# A nanobody against a Methanomicrobiaceae zinc-binding protein, edit by edit

The surface that the starting nanobody covered on this zinc-binding protein from Methanomicrobiaceae centred on a strand carrying a tyrosine and a histidine. Around it lay an acidic loop, part of the N-terminal segment and the exposed sides of two helices.

Target sequence: MTDDESPVVLVTCSGISNTGKCTTRAAVQLRQRNPDLIDYHIAASGEGSMAVLEGLDPGSLRVIVIDGCEDFCGRKKAEQCGLVPAGHVVATDCGVVKSGMDEPKFADIEALCRAVKTKMHR

Starting nanobody: QVQLVESGGGSAQPGGSLRLSCAVSGSDIGTFPLGWFRQAPGKQRELVARIGRGRPRRNYADSVKGRFTISRDNGWNTVYLQSNSLKPEDSAVYYCNVIRWPEDSPDYEFYWGQGTQVTVSS

Here is the predicted structure of the unmutated complex.
């Protein structure tokens, strides 16, 4: 796979629960620490976020969905927008425990980032 | 204040070439997503070419693949569109687009130039 073939798009749940906040924090951290890996980021709650993909063929994108829990808000948003995920990571599958609207723990953000990076290598 | 100024438009004969330039001031284009759109009279704006944020991944409209090349020059803070093998259907106003992507947020800022006319005689 060449770097010029498919832009990489992260789609996050970005909800207000601790697990949803964890998806946003993970995506930001991935972007900051890995500037060459991610071309676009879409938050499921973001009204204008799809504008960044205007004119791009959905089939030309490598889409990684990051959900906080089994509500799958990020995956639902991706499907609503015609995007087909190449990978799907769920924070509660990575050991993150639902705890209301608490701020996510650093260790949980790190665990989620590691899981996402593993999917990006495949 | 971010400003985009397109140049390089004009008239061409079928099969000719034009090199469009977009000079950006007020912000370093750095790793931001960059693009060229076009709009012909009475038609919707369409994406012509895009460079994503990561390792530069390029996407082109099917109608221009193999003929047009998008590039960036960070030293001159400029984005280019090399438009070869021009056809009458390429006639349109071409707009440069820069998407400023804040480091700590998925909230994109969209900037557009005023456009440069390309006219390809029939």
């Amino acid at each position: 796979m060449t770097d010029d073939e498919s832009p990489v798009v992260l789609v996050t749940c970005s909800g207000i629960s601790n697990t949803g906040k964890c998806t946003t924090r993970a995506a930001v951290q991935l972007r900051q620490r890995n500037p060459d890996l991610i071309d676009y980021h879409i938050a499921a709650s973001g009204e204008g976020s799809m504008a960044v993909l205007e004119g791009l063929d959905p089939g030309s994108l490598r889409v990684i969905v990051i959900d906080g829990c089994e509500d799958f808000c990020g995956r639902k948003k991706a499907e609503q927008c015609g995007l087909v995920p190449a990978g799907h990571v769920v924070a509660t599958d990575c050991g993150v425990v639902k705890s209301g609207m608490d701020e996510p723990k650093f260790a949980d953000i790190e665990a989620l980032c590691r899981a996402v990076k593993t999917k990006m290598h495949r | 204040q971010v400003q985009l100024v397109e140049s390089g438009g004009g008239s061409a004969q079928p099969g000719g070439s034009l090199r469009l330039s977009c000079a950006v001031s007020g912000s370093d284009i750095g790793t931001f997503p960059l693009g060229w759109f076009r709009q012909a009279p009475g038609k919707q704006r369409e994406l012509v070419a895009r460079i994503g944020r990561g390792r530069p991944r390029r996407n082109y409209a099917d109608s221009v693949k193999g003929r047009f090349t998008i590039s960036r020059d960070n030293g001159w803070n400029t984005v280019y569109l090399q438009s070869n093998s021009l056809k009458p259907e390429d006639s349109a106003v071409y707009y440069c687009n820069v998407i400023r992507w804040p480091e700590d947020s998925p909230d994109y800022e969209f900037y557009w130039g005023q456009g440069t006319q390309v006219t390809v005689s029939s």

Every complex structure here was predicted, and every effect on binding was computed from those models rather than measured. Numbering is sequential along each chain, with no antibody scheme. Target residues are labelled as such, and all others belong to the nanobody. Each round was built on, and compared with, the best design so far, called the working design.

## CDR3 along the central strand, and the CDR2 edge

Round 1 tried Tyr108→Glu in CDR3, where the tyrosine hydrogen-bonded to the backbone of target His41 and rested against target Val52. Predicted affinity fell. Glutamate still reached the valine but lost the hydrogen bond, and Pro102 and Glu103 lost their backbone bonds to target Arg31. A charge was probably a poor match for this partly nonpolar spot.

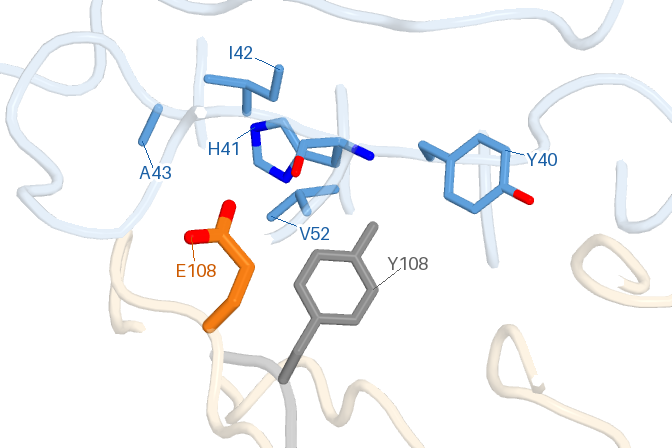
Tyr108→Glu near target Tyr40, His41 and Val52, with the old side chain gray, the new one orange and target residues blue. The close-ups each come from a single predicted structure, whose polar contacts are dashed; the text goes by what most predictions agree on, which may be fewer bonds.

Round 2, Pro106→Leu, replaced a CDR3 proline that lay against target His41. Computed binding stayed about level, and the edit was not kept. Leucine also reached target Thr24, but that added contact apparently bought little.

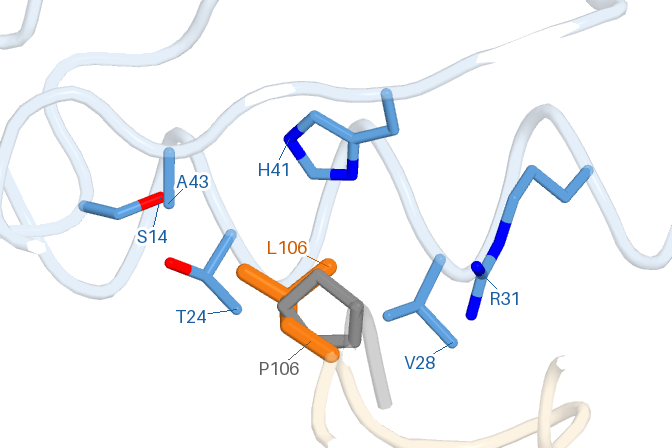
Pro106→Leu with target Thr24, Val28 and His41.

Round 3 combined Arg55→Lys + Asp104→Ala. Arg55 in CDR2 only grazed target Asp36 and Asp39, while Asp104 in CDR3 skimmed target Val28, Arg31 and Gln32. The modelled interaction was essentially unchanged, so neither edit stayed. Lys55 settled against target Asp36 with a backbone-to-backbone hydrogen bond, but Glu103 and Ser105 lost backbone bonds to the target, perhaps cancelling the gain.

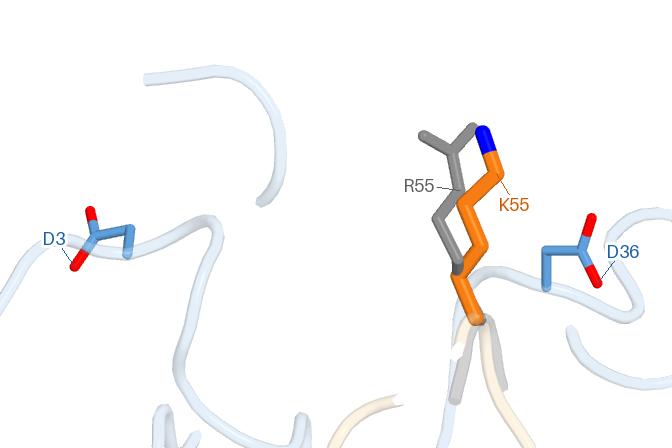
Arg55→Lys beside target Asp3 and Asp36.

Round 4 tested Tyr108→Ser, again removing the ring that linked target His41 and Val52. The calculation disfavored it. Serine hardly reached target Glu47 and Val52, and although new hydrogen bonds formed elsewhere, Pro102 and Glu103 again let go of target Arg31. A small polar group seemed a poor substitute here.

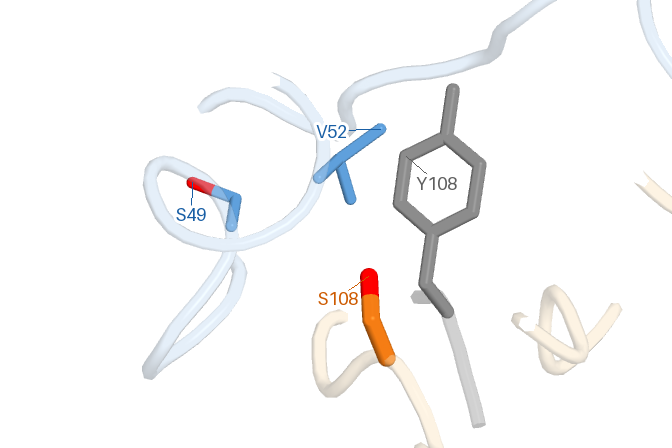
Tyr108→Ser near target Ser49 and Val52, with the old binder laid onto the new pose.

Round 5 made Tyr108→Ala, replacing the same tyrosine between target His41 and Val52. Predicted affinity rose, and this became the working design. Alanine only brushed the valine, while Arg53, Arg57 and Trp101 gained hydrogen bonds to the backbones of target Ile38, Asp36 and His41, respectively. A small nonpolar residue may have let the loops settle without burying a polar group. Serine had produced the same Arg57 and Trp101 bonds, so those alone did not explain the gain.

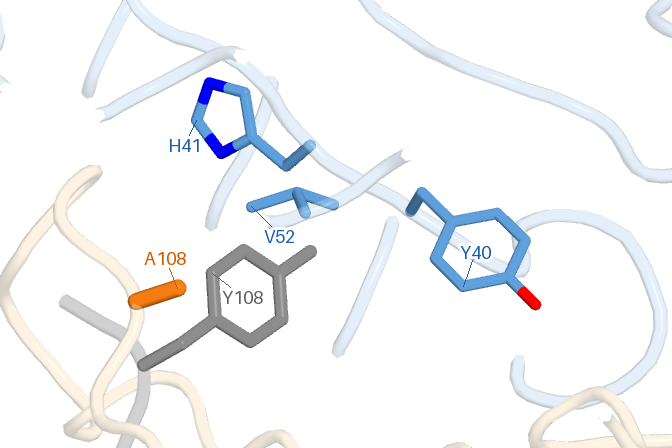
Tyr108→Ala with target Tyr40, His41 and Val52.

## The target's acidic loop and nonpolar patch

Round 6 paired Arg53→Ala + Trp101→Tyr. Arg53 in CDR2 lay across target Pro35, Ile38 and Asp39 and bonded to the backbones of target Arg31 and Ile38. Trp101 in CDR3 covered target Arg31, Tyr40, His41 and Val52. Predicted affinity hardly moved, and the pair was dropped. Ala53 retained only a backbone bond to target Asp39, while Tyr101 reproduced most of the tryptophan's contacts, including its hydrogen bond. Either aromatic might therefore serve, though opposing effects could have been hidden.

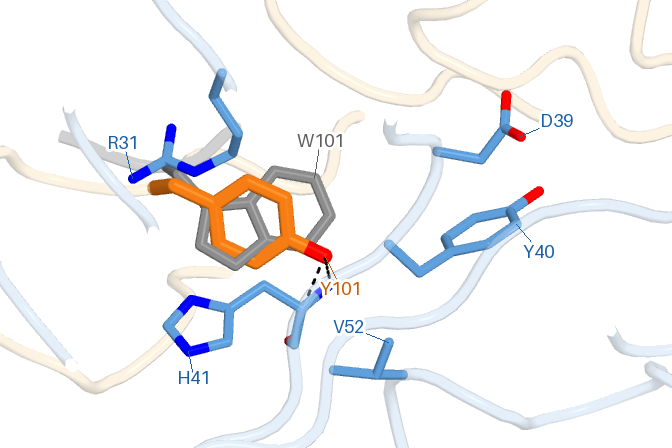
Trp101→Tyr among target Arg31, Tyr40 and His41.

In round 7, Arg50→Gln changed a CDR2 residue that leaned on target Tyr40 and Leu56. Computed binding went down sharply. The nanobody could no longer be placed reliably, leaving no contacts to interpret. Arginine's reach, or its positive charge near an acidic surface, plausibly mattered.

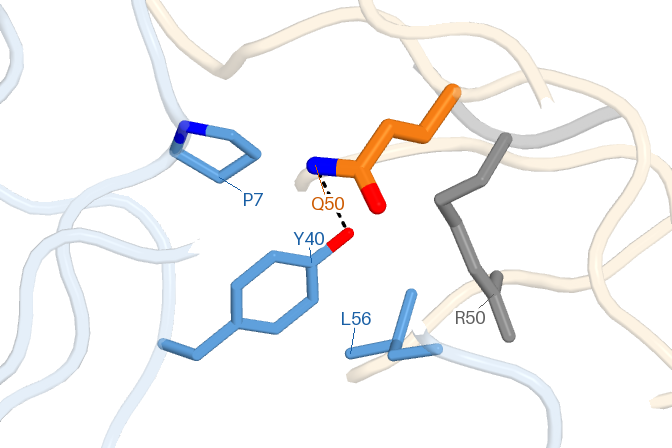
Arg50→Gln with target Pro7, Tyr40 and Leu56.

Round 8 introduced Phe110→Asn in CDR3, where the ring covered target Ala51 and Val52. The modelled interaction got weaker. Asparagine made only glancing contact with them, suggesting that a short polar amide could not replace nonpolar packing on this helix.

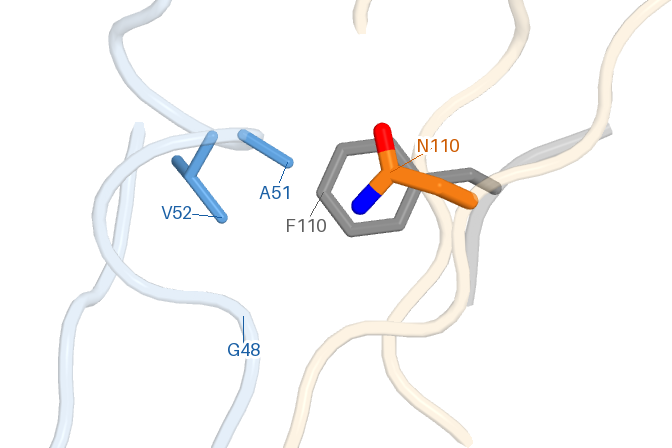
Phe110→Asn beside target Gly48, Ala51 and Val52.

Round 9 tried Asn59→Asp + Asp104→Ile. Asn59 in CDR2 touched target Leu56, and Asp104 sat at the fringe of target Val28. Predicted affinity was lower. Both replacements kept those contacts, which left the result unexplained, although a new negative charge near the target's acidic N-terminus was one possible cause.

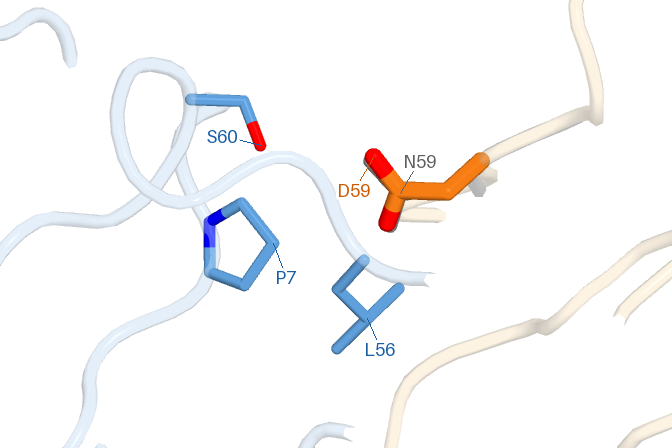
Asn59→Asp near target Pro7, Leu56 and Ser60.

Round 10 made Arg50→Gly + Ile99→Tyr, changing the arginine on target Tyr40 and Leu56 and a CDR3 isoleucine on target Val52. The pair was strongly disfavored by the calculation, and no trustworthy arrangement emerged. Given round 7, losing Arg50 could have been enough, so the tyrosine's own effect remained unknown.

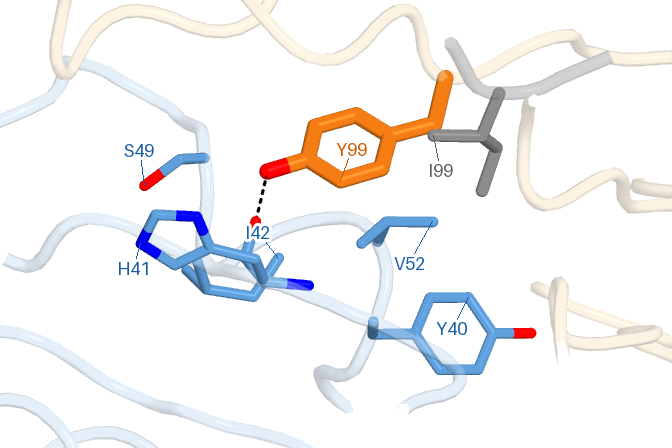
Ile99→Tyr with target Tyr40, Ile42 and Val52.

Round 11, Phe110→Tyr, added a hydroxyl to the ring lying on target Ala51 and Val52. Predicted affinity fell steeply. Tyrosine kept the packing and even bonded to the backbones of target Gly48 and Val52, while Arg58 gained a salt bridge to target Asp4 and Arg57 stopped packing against target Asp39. These contacts did not account for so large a drop. Extra length or the cost of stripping water from the hydroxyl may have contributed.

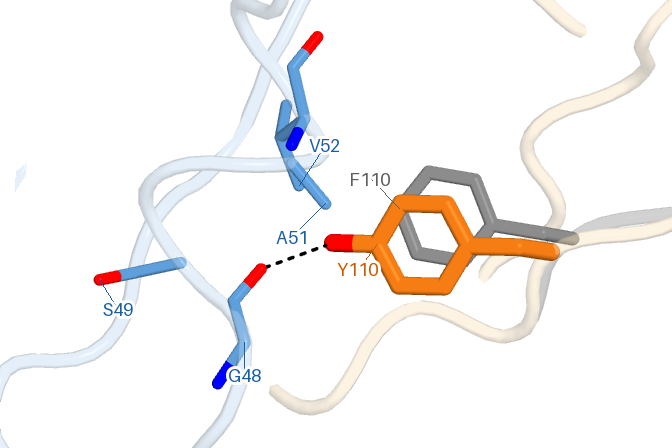
Phe110→Tyr near target Gly48, Ala51 and Val52.

## CDR2 between the target's N-terminus and acidic loop

Round 12 tested Pro56→Leu at a CDR2 position that scarcely met target Asp3. Computed binding held steady, and proline stayed. Leucine merely skirted target Asp4 and Glu5, which presumably offered little to a hydrophobic side chain.

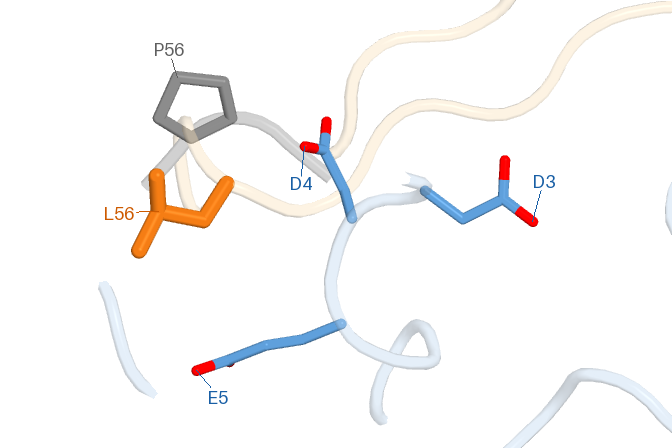
Pro56→Leu beside target Asp3, Asp4 and Glu5.

Round 13 combined Arg53→Pro + Pro56→Arg, changing the arginine spread over target Pro35, Ile38 and Asp39 and the proline near target Asp3. The modelled interaction got stronger, and both edits joined Ala108 in the working design. Pro53 nestled against target Pro35 and Asp39, while Arg56 lay loosely by target Asp4 and Glu5. Arg50 gained bonds to the backbones of target Val52 and Glu54. Moving the proline may have reshaped the loop, and the relocated charge may have suited the acidic tail, but neither edit was tested alone.

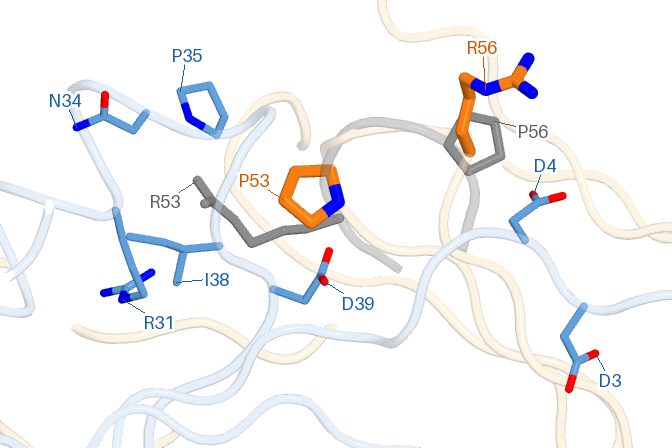
Arg53→Pro + Pro56→Arg with target Asp3, Asp4, Pro35 and Asp39.

Round 14 made Arg50→His + Gly52→Asp. Arg50 now held those backbone bonds as well as target Tyr40 and Leu56, and Gly52 in CDR2 just reached target Asp39. Predicted affinity was far lower. As with the other Arg50 replacements, the model found no dependable binding position. Repulsion between Asp52 and target Asp39 could have added to the damage.

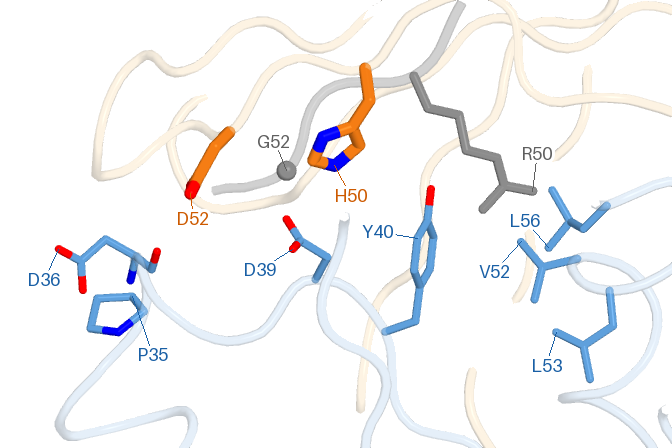
Arg50→His + Gly52→Asp near target Asp39, Tyr40, Val52 and Leu56.

## CDR3 at the helix, and the CDR2 arginines

Round 15 tried Phe110→Pro, replacing the aromatic ring over target Ala51 and Val52. Computed binding went up, and the edit was carried forward. Proline packed against target Ala51 alone. Meanwhile, Arg50 traded its bonds to the target backbone for a salt bridge with target Asp39, a hydrogen bond to target Tyr40 and contact with target Pro7. Together with the asparagine and tyrosine results, this suggested that position 110 preferred a side chain without polar groups, and that a compact one allowed a better overall fit.

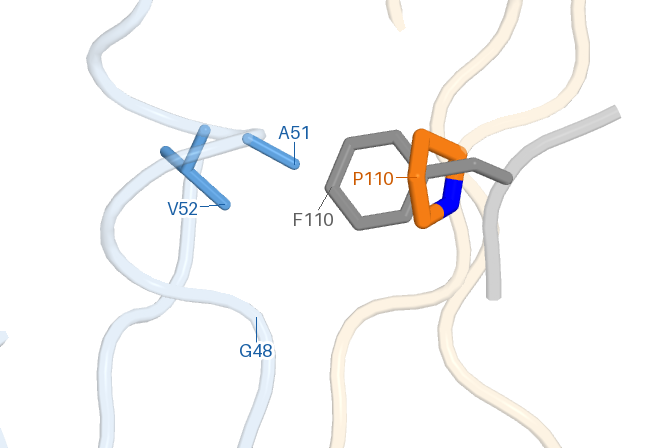
Phe110→Pro with target Gly48, Ala51 and Val52.

Round 16 tested Ala108→Val. By then, the alanine sat against target Gly48 and shared a backbone hydrogen bond with target Glu47. The modelled interaction became much weaker. Valine kept both contacts and added target Val52, but Arg50 swung back toward the helix, abandoning target Pro7 and its bonds to target Asp39 and Tyr40. The branched side chain probably pushed the nanobody out of its close fit.

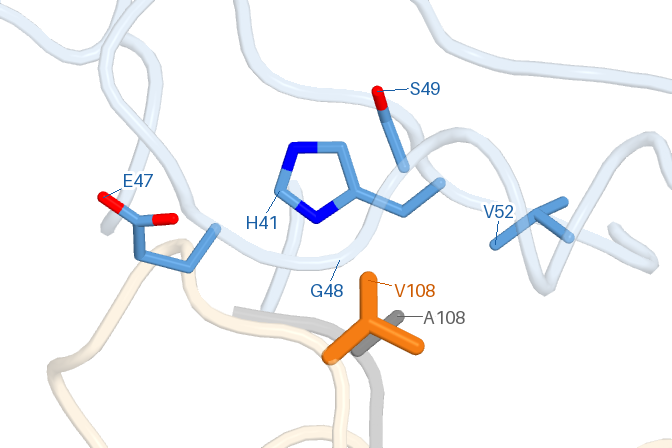
Ala108→Val among target Glu47, Gly48 and Val52.

Round 17 paired Thr31→Ala + Arg57→Tyr. The backbone of Thr31 in CDR1 bonded to target Arg31. Arg57 in CDR2 formed salt bridges with target Glu5 and Asp39 and bonded to the backbones of target Ser6, Asp36 and Leu37. Predicted affinity fell. Ala31 had no stable contact, and Tyr57 lay against target Pro7 and Tyr40 without that polar network. Losing the network was the likelier cause, though the edits were not separated.

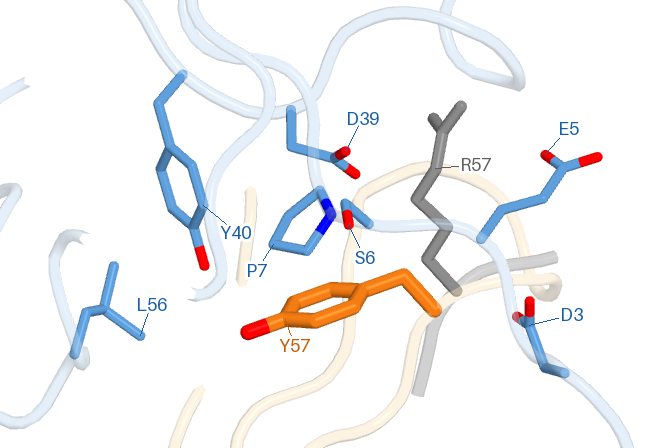
Arg57→Tyr near target Glu5, Pro7, Asp39 and Tyr40.

## The whole interface

The best design came from round 15 and carried Arg53→Pro + Pro56→Arg + Tyr108→Ala + Phe110→Pro. Its predicted affinity was far higher than the starting nanobody's, and its interface was modelled with confidence.

Final nanobody: QVQLVESGGGSAQPGGSLRLSCAVSGSDIGTFPLGWFRQAPGKQRELVARIGPGRRRRNYADSVKGRFTISRDNGWNTVYLQSNSLKPEDSAVYYCNVIRWPEDSPDAEPYWGQGTQVTVSS

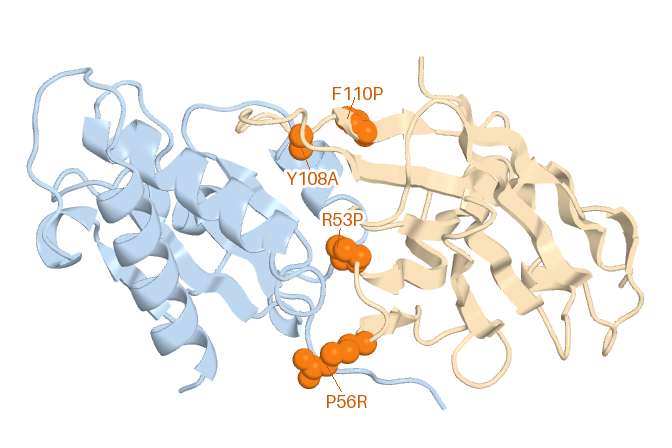
The final complex, with the target pale blue, the nanobody pale orange and side chains that differ from the start as orange spheres.

The predictions favored a positively charged CDR2 facing the target's acidic tail and loop. Arg50 had the clearest support, Arg57 bridged target Glu5 and Asp39, and Arg56, introduced together with Pro53, ended up paired with target Glu5. At the centre, the favored design kept an aromatic residue at 101 over target Tyr40 and His41, with nonpolar Pro33 and Ile99 alongside. Framework Phe37, Arg45 and Trp112 surrounded target Glu54 but were never varied.

Against the target stretch from Glu47 to Val52, the calculation preferred compact nonpolar residues: alanine at 108 and proline at 110. It disfavored replacing Arg50, placing valine or a polar residue at 108, and putting an amide or hydroxyl at 110, even when the new side chain made additional contacts.